The starting design is a nanobody that lies against a largely helical face of an SGNH hydrolase-type esterase domain-containing protein from Petrolisthes cinctipes. Every structure and outcome described here is a prediction, with no binding measurements behind it.

The target sequence is: MYMVDELKRCNRAAVIGILPRLGASSHALSKAIGVNERLEDMCTPLGVRFVDPYNVFYGRADLYLPDGVHLNKRGKEVFGDMVNQVLYLMCR

The starting nanobody is: QVQLQESGGGLVQAGGSLRLSCAASGSVSSTDPVTWYRQAPGKQREWVATMESDGLILYASSVEGRFTLSRDNAKNTVYLQMNSLKPEDTAVYYCNLRARRKFYWGQGTQVTVSS

The two are predicted to dock like this:
Amino acid sequence: MYMVDELKRCNRAAVIGILPRLGASSHALSKAIGVNERLEDMCTPLGVRFVDPYNVFYGRADLYLPDGVHLNKRGKEVFGDMVNQVLYLMCR
Amino acid sequence: QVQLQESGGGLVQAGGSLRLSCAASGSVSSTDPVTWYRQAPGKQREWVATMESDGLILYASSVEGRFTLSRDNAKNTVYLQMNSLKPEDTAVYYCNLRARRKFYWGQGTQVTVSS
């Protein structure tokens, strides 16, 4: 289990929230933010770090494929950079 | 319910520094996530840096090591210290705060870096 082994190695855990959809309606946006807020609330008492990717990806049309849902190559690179920053900071 | 005011933008020579401020008023918490974005003319909005609710700070790779995000909770103000500025940093900088399923935006502040 790669994910379990990585977390054990730095003795910390993190959860990354859901990504925004490009061009989401105000209702869909509110629901997605709500999901991330609930995930954050669950992580806090467990001592698990929550990372909200919404701020990193919100409104970044250049990171998405034309469907506005899937990340393109640049978007995947940005996501990977975010994850690497989180891992680096958690294990210092 | 929440109002954000950016300030600190201006014209600066390459290699110089600026400190942007985002002052929040209204129903805000010191744990509400705050993000800086920027948008240059003719370009898509770009994420710059985020302070997460637990104090974790993330930076775009283009600014890491040059920009520093900080918060003064007594003033409900978040600062973006921008050092070693480059012409590529020229943009309107926007502050965003996320609170209880809503995003709040400031009006933006212009940063212009001359070569």

Residues are numbered sequentially along each chain, not by an antibody scheme. The binder's CDR2 lies along the target's short strand, R49 to V51, and reaches its E40, D52 and Q85. In CDR3, R98 and R101 meet the target helix carrying I33 and E37, while F103 rests against the target's I33, Y54 and Y58. The binder's T35 and Y37 contact target N55, and its framework residues R45, W47 and W105 cover target V56 and Y58. Each variant is made from the incumbent, the best design so far, and compared with it.

The first variant combines I57->A in CDR2 with N96->T in CDR3, and it comes out ahead in the prediction. Binder residue 57 only grazes target Q85 and L89, whether isoleucine or alanine, and T96 gives up the faint contact that asparagine had with target N55. Elsewhere, the binder's L58 gains packing against target V86, but its E52 sits near the like charge of target E40. These contacts do not explain the gain. Both changes pass into the new incumbent.

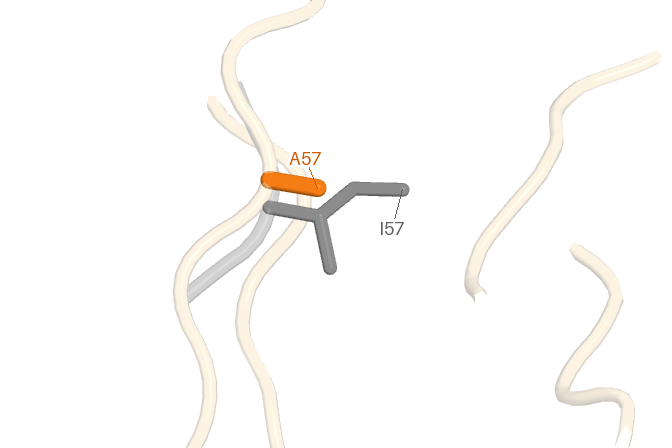
The I57->A site, with no target residue near enough to draw; close-ups show the old side chain in gray, the new one in orange and target residues in blue. In every panel, a dashed line is a polar contact in that particular model; the description keeps to bonds found in a majority of the models.

Pairing E52->L with A57->N, both in CDR2, is predicted to diminish binding sharply. The binder's E52 had lain against target V51 and hydrogen-bonded to the backbone of target D52. Leucine cannot make that bond, but the variant has no reliable placement on the target, so neither change can be singled out.

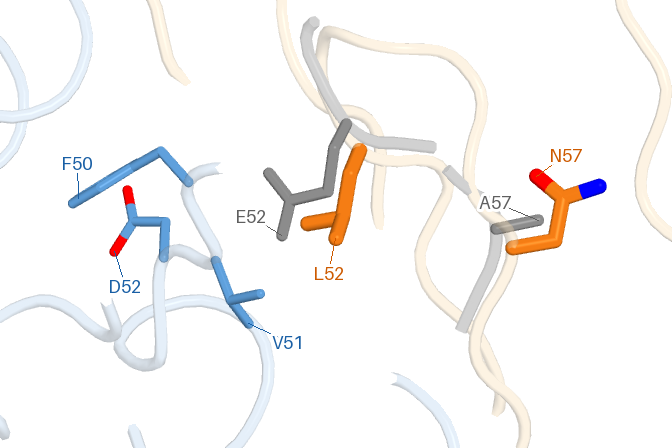
E52->L and A57->N, shown with target F50, V51 and D52.

The next variant carries S29->F in CDR1, E52->Q and the reversion T96->N, and is expected to be a stronger binder. Unlike the glutamate, Q52 hydrogen-bonds to the backbone of target F50 as well as D52. An amide can both donate and accept hydrogen bonds, which suits exposed backbone, and it brings no negative charge toward target E40. The binder's N96 and R98 now each hydrogen-bond to target N55, while residue 29 makes no lasting contact before or after. Glutamine offers a plausible explanation, although the credit cannot be divided among the changes. This variant becomes the incumbent.

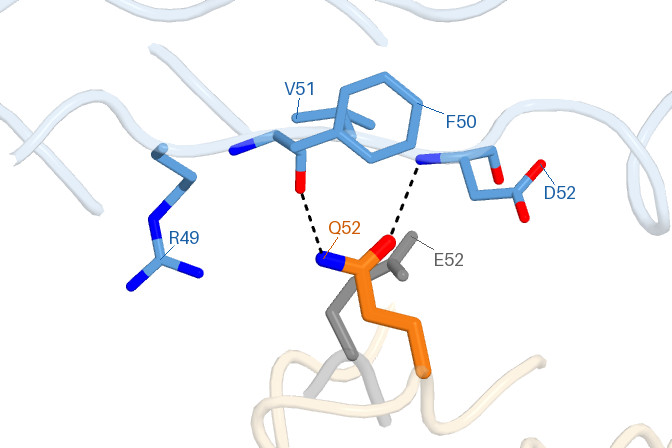
E52->Q beside target R49, F50, V51 and D52.

With V34->M in CDR1 and Q52->L, the design falls far behind in the prediction. Binder residue 34 stays clear of the target in either form. L52 leans on target V51 but forfeits the glutamine's backbone hydrogen bonds, and the binder's R98 loses its bond to target N55. Covering polar backbone with a nonpolar side chain is a likely cost, though M34 could also disturb the nanobody itself.

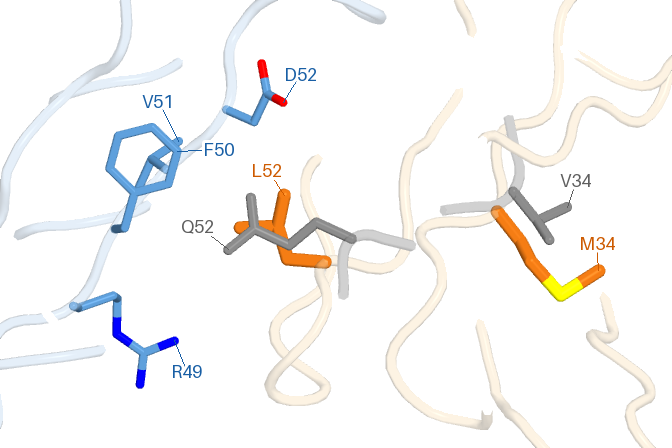
Q52->L and V34->M, with target residues R49 through D52.

Two CDR3 changes, N96->H and F103->W, are together predicted to be strongly deleterious. Histidine only brushes target N55, where asparagine made a hydrogen bond. Tryptophan keeps the phenylalanine's packing against target I33 and Y54 but loses Y58. The binder's Q52 also lets go of target F50, and its R98 of N55, suggesting that the larger rings, singly or jointly, unsettle the surrounding fit.

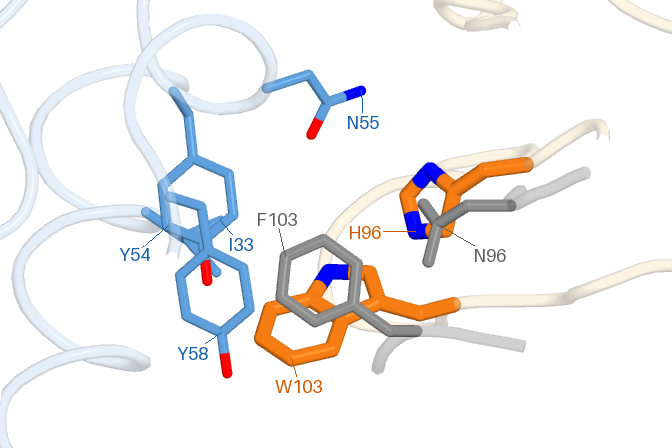
F103->W and N96->H among target I33, Y54, N55 and Y58.

Q52->M, made alone, is expected to give a much weaker binder. Methionine is flexible and close to glutamine in length, and it does settle against target V51 and D52. It lacks the amide, however, and the backbone hydrogen bonds disappear, along with the bond from binder R98 to target N55. Filling this space is apparently no substitute for pairing with its polar groups.

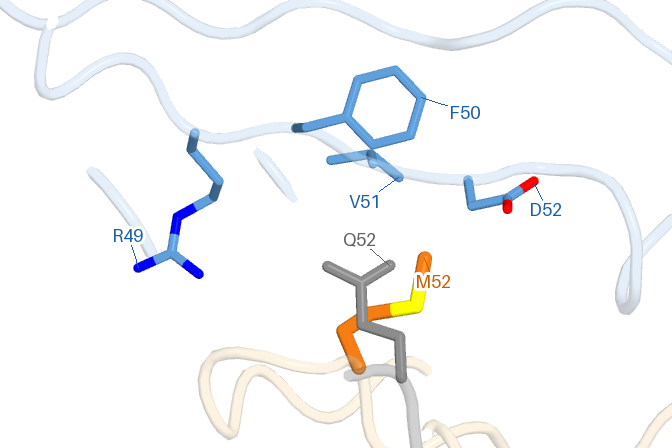
Q52->M next to target R49, F50, V51 and D52.

A variant with Q52->A, D54->S and R98->W also comes out far behind in the prediction. It removes the side chains that bonded to the target strand, paired with target R49, and bridged to target D52, respectively. No dependable arrangement of the complex emerges, so the separate costs are unknown.

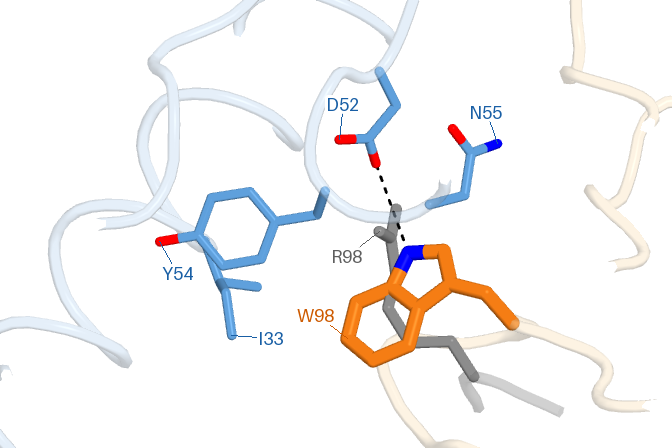
R98->W with target I33, D52, Y54 and N55.

The reversion A57->I is predicted to boost binding. Like alanine, isoleucine only skims target Q85 and L89. Farther off, the binder's W105 gains packing against target Y58, while its D54 comes near the like charge of target E40. A beta-branched residue may steady this stretch of CDR2, but the contacts do not establish that, and alanine was part of an earlier predicted gain in a different background. The incumbent now carries I57.

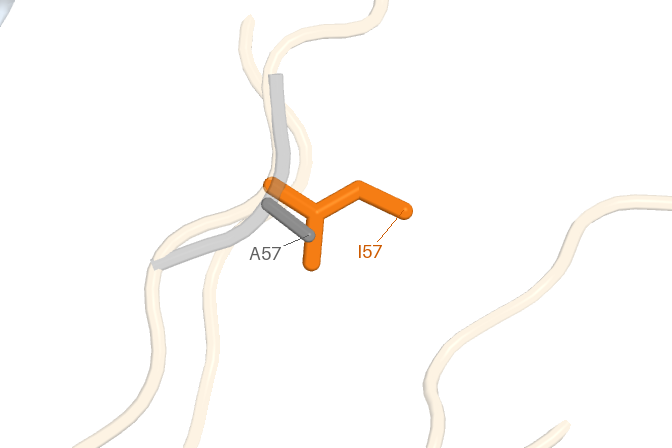
The A57->I site, where no target residue lies close enough to be drawn.

Combining L56->T in CDR2 with N96->L is predicted to be highly deleterious. The binder's L56 had packed along target R49. Threonine hydrogen-bonds to that arginine instead, and the salt bridge to it from binder D54 is lost. L96 cannot hydrogen-bond to target N55 and makes only glancing contact with target Y58, while binder Y37 shifts its bonding toward the backbone of target V56. The new bonds evidently fail to repay the old, though either change could be responsible.

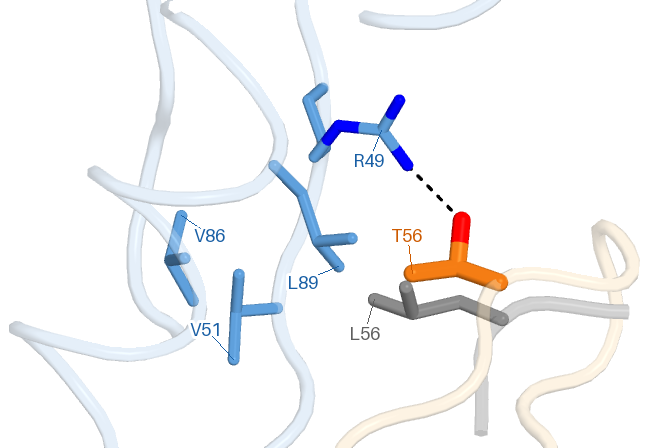
L56->T with target R49, V51, V86 and L89.

F103->Q comes out behind in the prediction. In this incumbent the phenylalanine ring is nestled against target L29, Y54, N55 and Y58. Glutamine loses L29 and scarcely reaches the others. This largely nonpolar, aromatic patch seems better served by a broad ring than by a slender polar side chain.

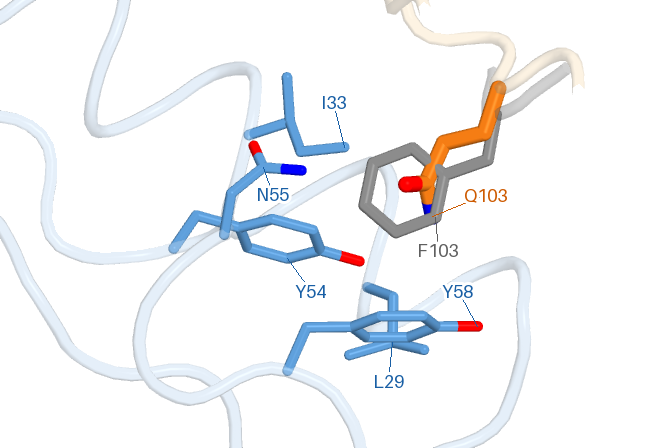
F103->Q amid target L29, I33, Y54, N55 and Y58.

The single change R98->A is predicted to diminish binding greatly. The arginine lays its aliphatic stem on target I33, while its charged tip forms a salt bridge with target D52 and a hydrogen bond with N55. Alanine does none of this. The binder's N96 also loses target N55, and its R101 loses I33, so R98 probably helps hold its CDR3 neighbors in place.

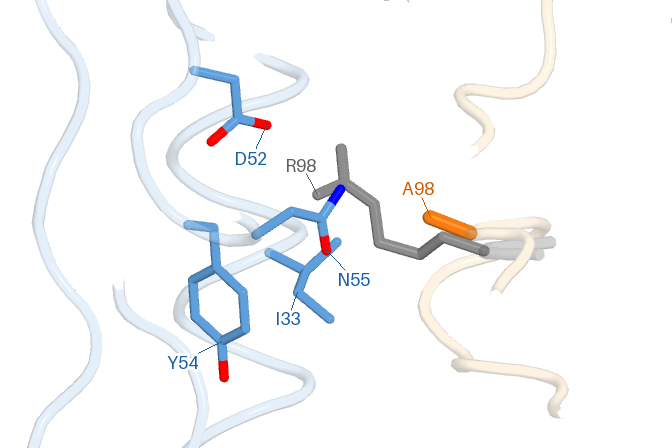
R98->A facing target I33, D52, Y54 and N55.

Q52->I is expected to make a far weaker binder. Isoleucine has no polar group to offer the backbone of target F50 and D52, and it branches close to its own main chain. The complex cannot be modelled with confidence, so new contacts cannot be read, but the result agrees with the other nonpolar replacements here.

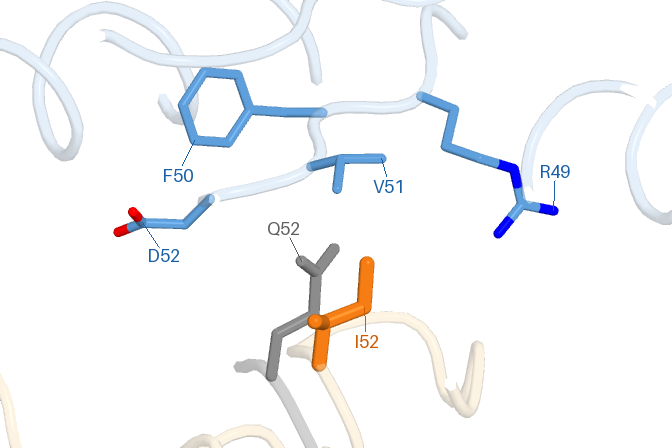
Q52->I alongside target residues R49 through D52.

In CDR1, T35->N puts the design well behind in the prediction, by a large margin. Asparagine both touches and hydrogen-bonds to target N55, just as threonine did. The difference lies in the neighbors: binder Y37, N96 and R98 each lose a hydrogen bond to N55. The longer side chain probably crowds or reorients a shared partner, so a change can preserve its own contacts and still break a network.

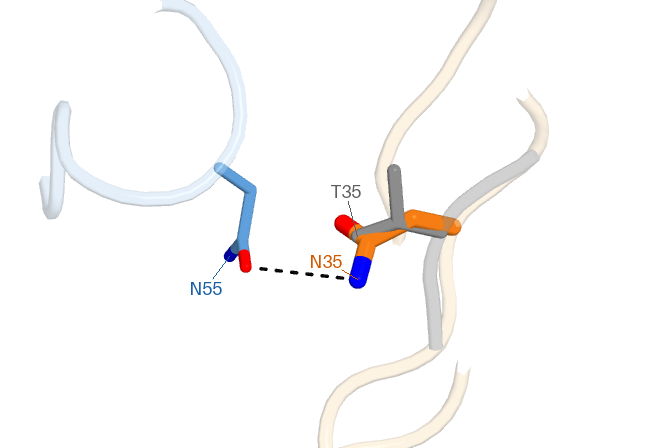
T35->N beside target N55.

Y59->F in CDR2 together with R98->K is predicted to be strongly deleterious. Binder residue 59 bonds to target Q85 through its backbone, and phenylalanine preserves that link. Lysine keeps the positive charge but turns to target E37, abandoning the arginine's contacts with I33, D52 and N55. Binder N96 loses its bond to N55 too. The missing guanidinium group, which can engage several partners at once, is the likelier cause, although the two changes are not separated.

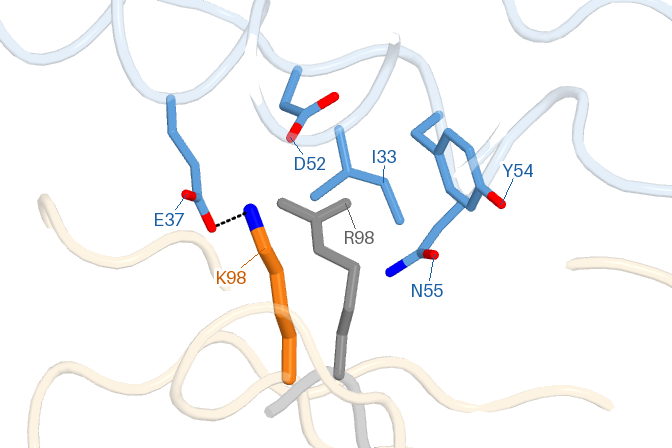
R98->K with target I33, E37, D52, Y54 and N55.

For Q52->H, a much weaker binder is expected. Histidine rests against target D52 and retains the hydrogen bond to its backbone, but misses target F50. The binder's R98 loses target N55, and its F103 loses Y54. Polarity alone thus seems insufficient, perhaps because a rigid ring cannot match the reach and geometry of the glutamine amide.

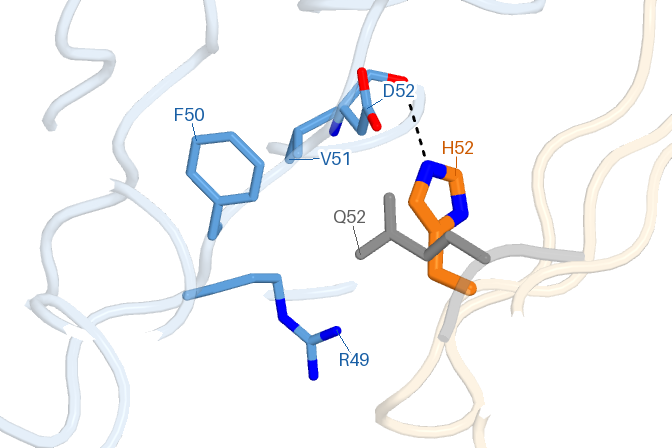
Q52->H near target R49, F50, V51 and D52.

F103->L is predicted to diminish binding markedly. Leucine holds on to target Y58 but gives up L29, Y54 and N55, and the hydrogen bonds from binder N96 and R98 to N55 vanish. Although nonpolar, it costs more than glutamine, which had no such effect on those bonds. Shape therefore appears to matter at this position, beyond hydrophobicity.

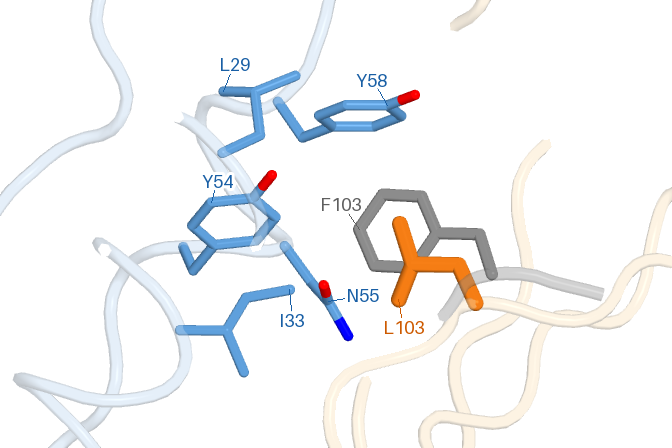
F103->L among target L29, I33, Y54, N55 and Y58.

V28->I in CDR1 with R100->N in CDR3 is predicted to be essentially neutral. Neither binder position has a persistent contact with the target before or after, which fits the lack of effect. The incumbent is retained.

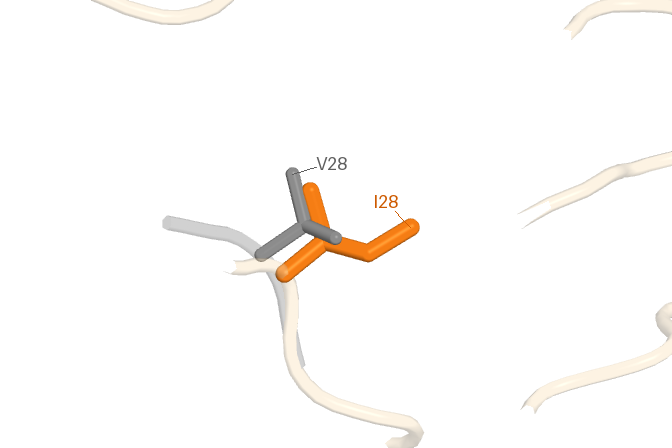
The V28->I site, with no target residue in drawing range.

The best design overall is the incumbent established by A57->I. It comes out far ahead of the start in the prediction, and its interface is modelled with confidence. Because positions 57 and 96 have returned to their original residues, it differs from the start only by S29->F and E52->Q. Of these, only Q52 makes steady contact with the target, although their contributions are never separated.

Its sequence is: QVQLQESGGGLVQAGGSLRLSCAASGSVFSTDPVTWYRQAPGKQREWVATMQSDGLILYASSVEGRFTLSRDNAKNTVYLQMNSLKPEDTAVYYCNLRARRKFYWGQGTQVTVSS

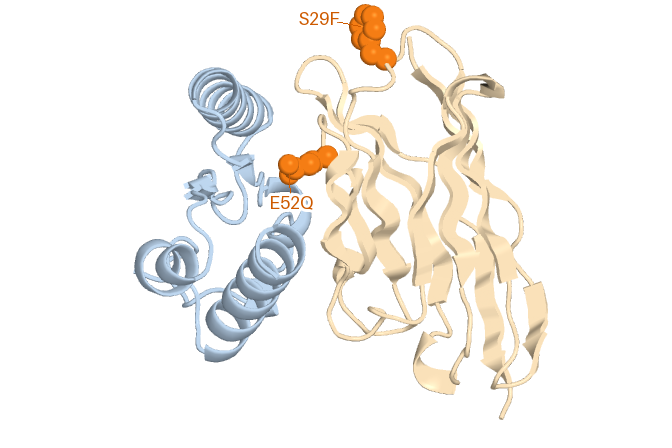
The final complex, with the target in pale blue, the binder in pale orange and the side chains that differ from the start as orange spheres.

Against this target, the predictions favor precisely placed polar groups with an aromatic contact beside them. Binder position 52 is best served by glutamine, a neutral amide that reaches the backbone of target F50 and D52. Position 98 favors arginine, spanning target I33, D52 and N55. Around N55, the preferred arrangement is a compact threonine at binder position 35, together with Y37 and N96. Position 103 favors phenylalanine against the target's L29, Y54 and Y58. The binder's L56 and D54 at target R49, and its R101 at target E37, support the interface but are not tested individually, while I57 is favored for reasons the contacts leave unclear.

The predictions argue against nonpolar residues or histidine at binder position 52, against removing the arginine at 98, and against leucine or glutamine at 103. Above all, they caution against seemingly mild replacements that disturb the hydrogen bonds converging on target N55.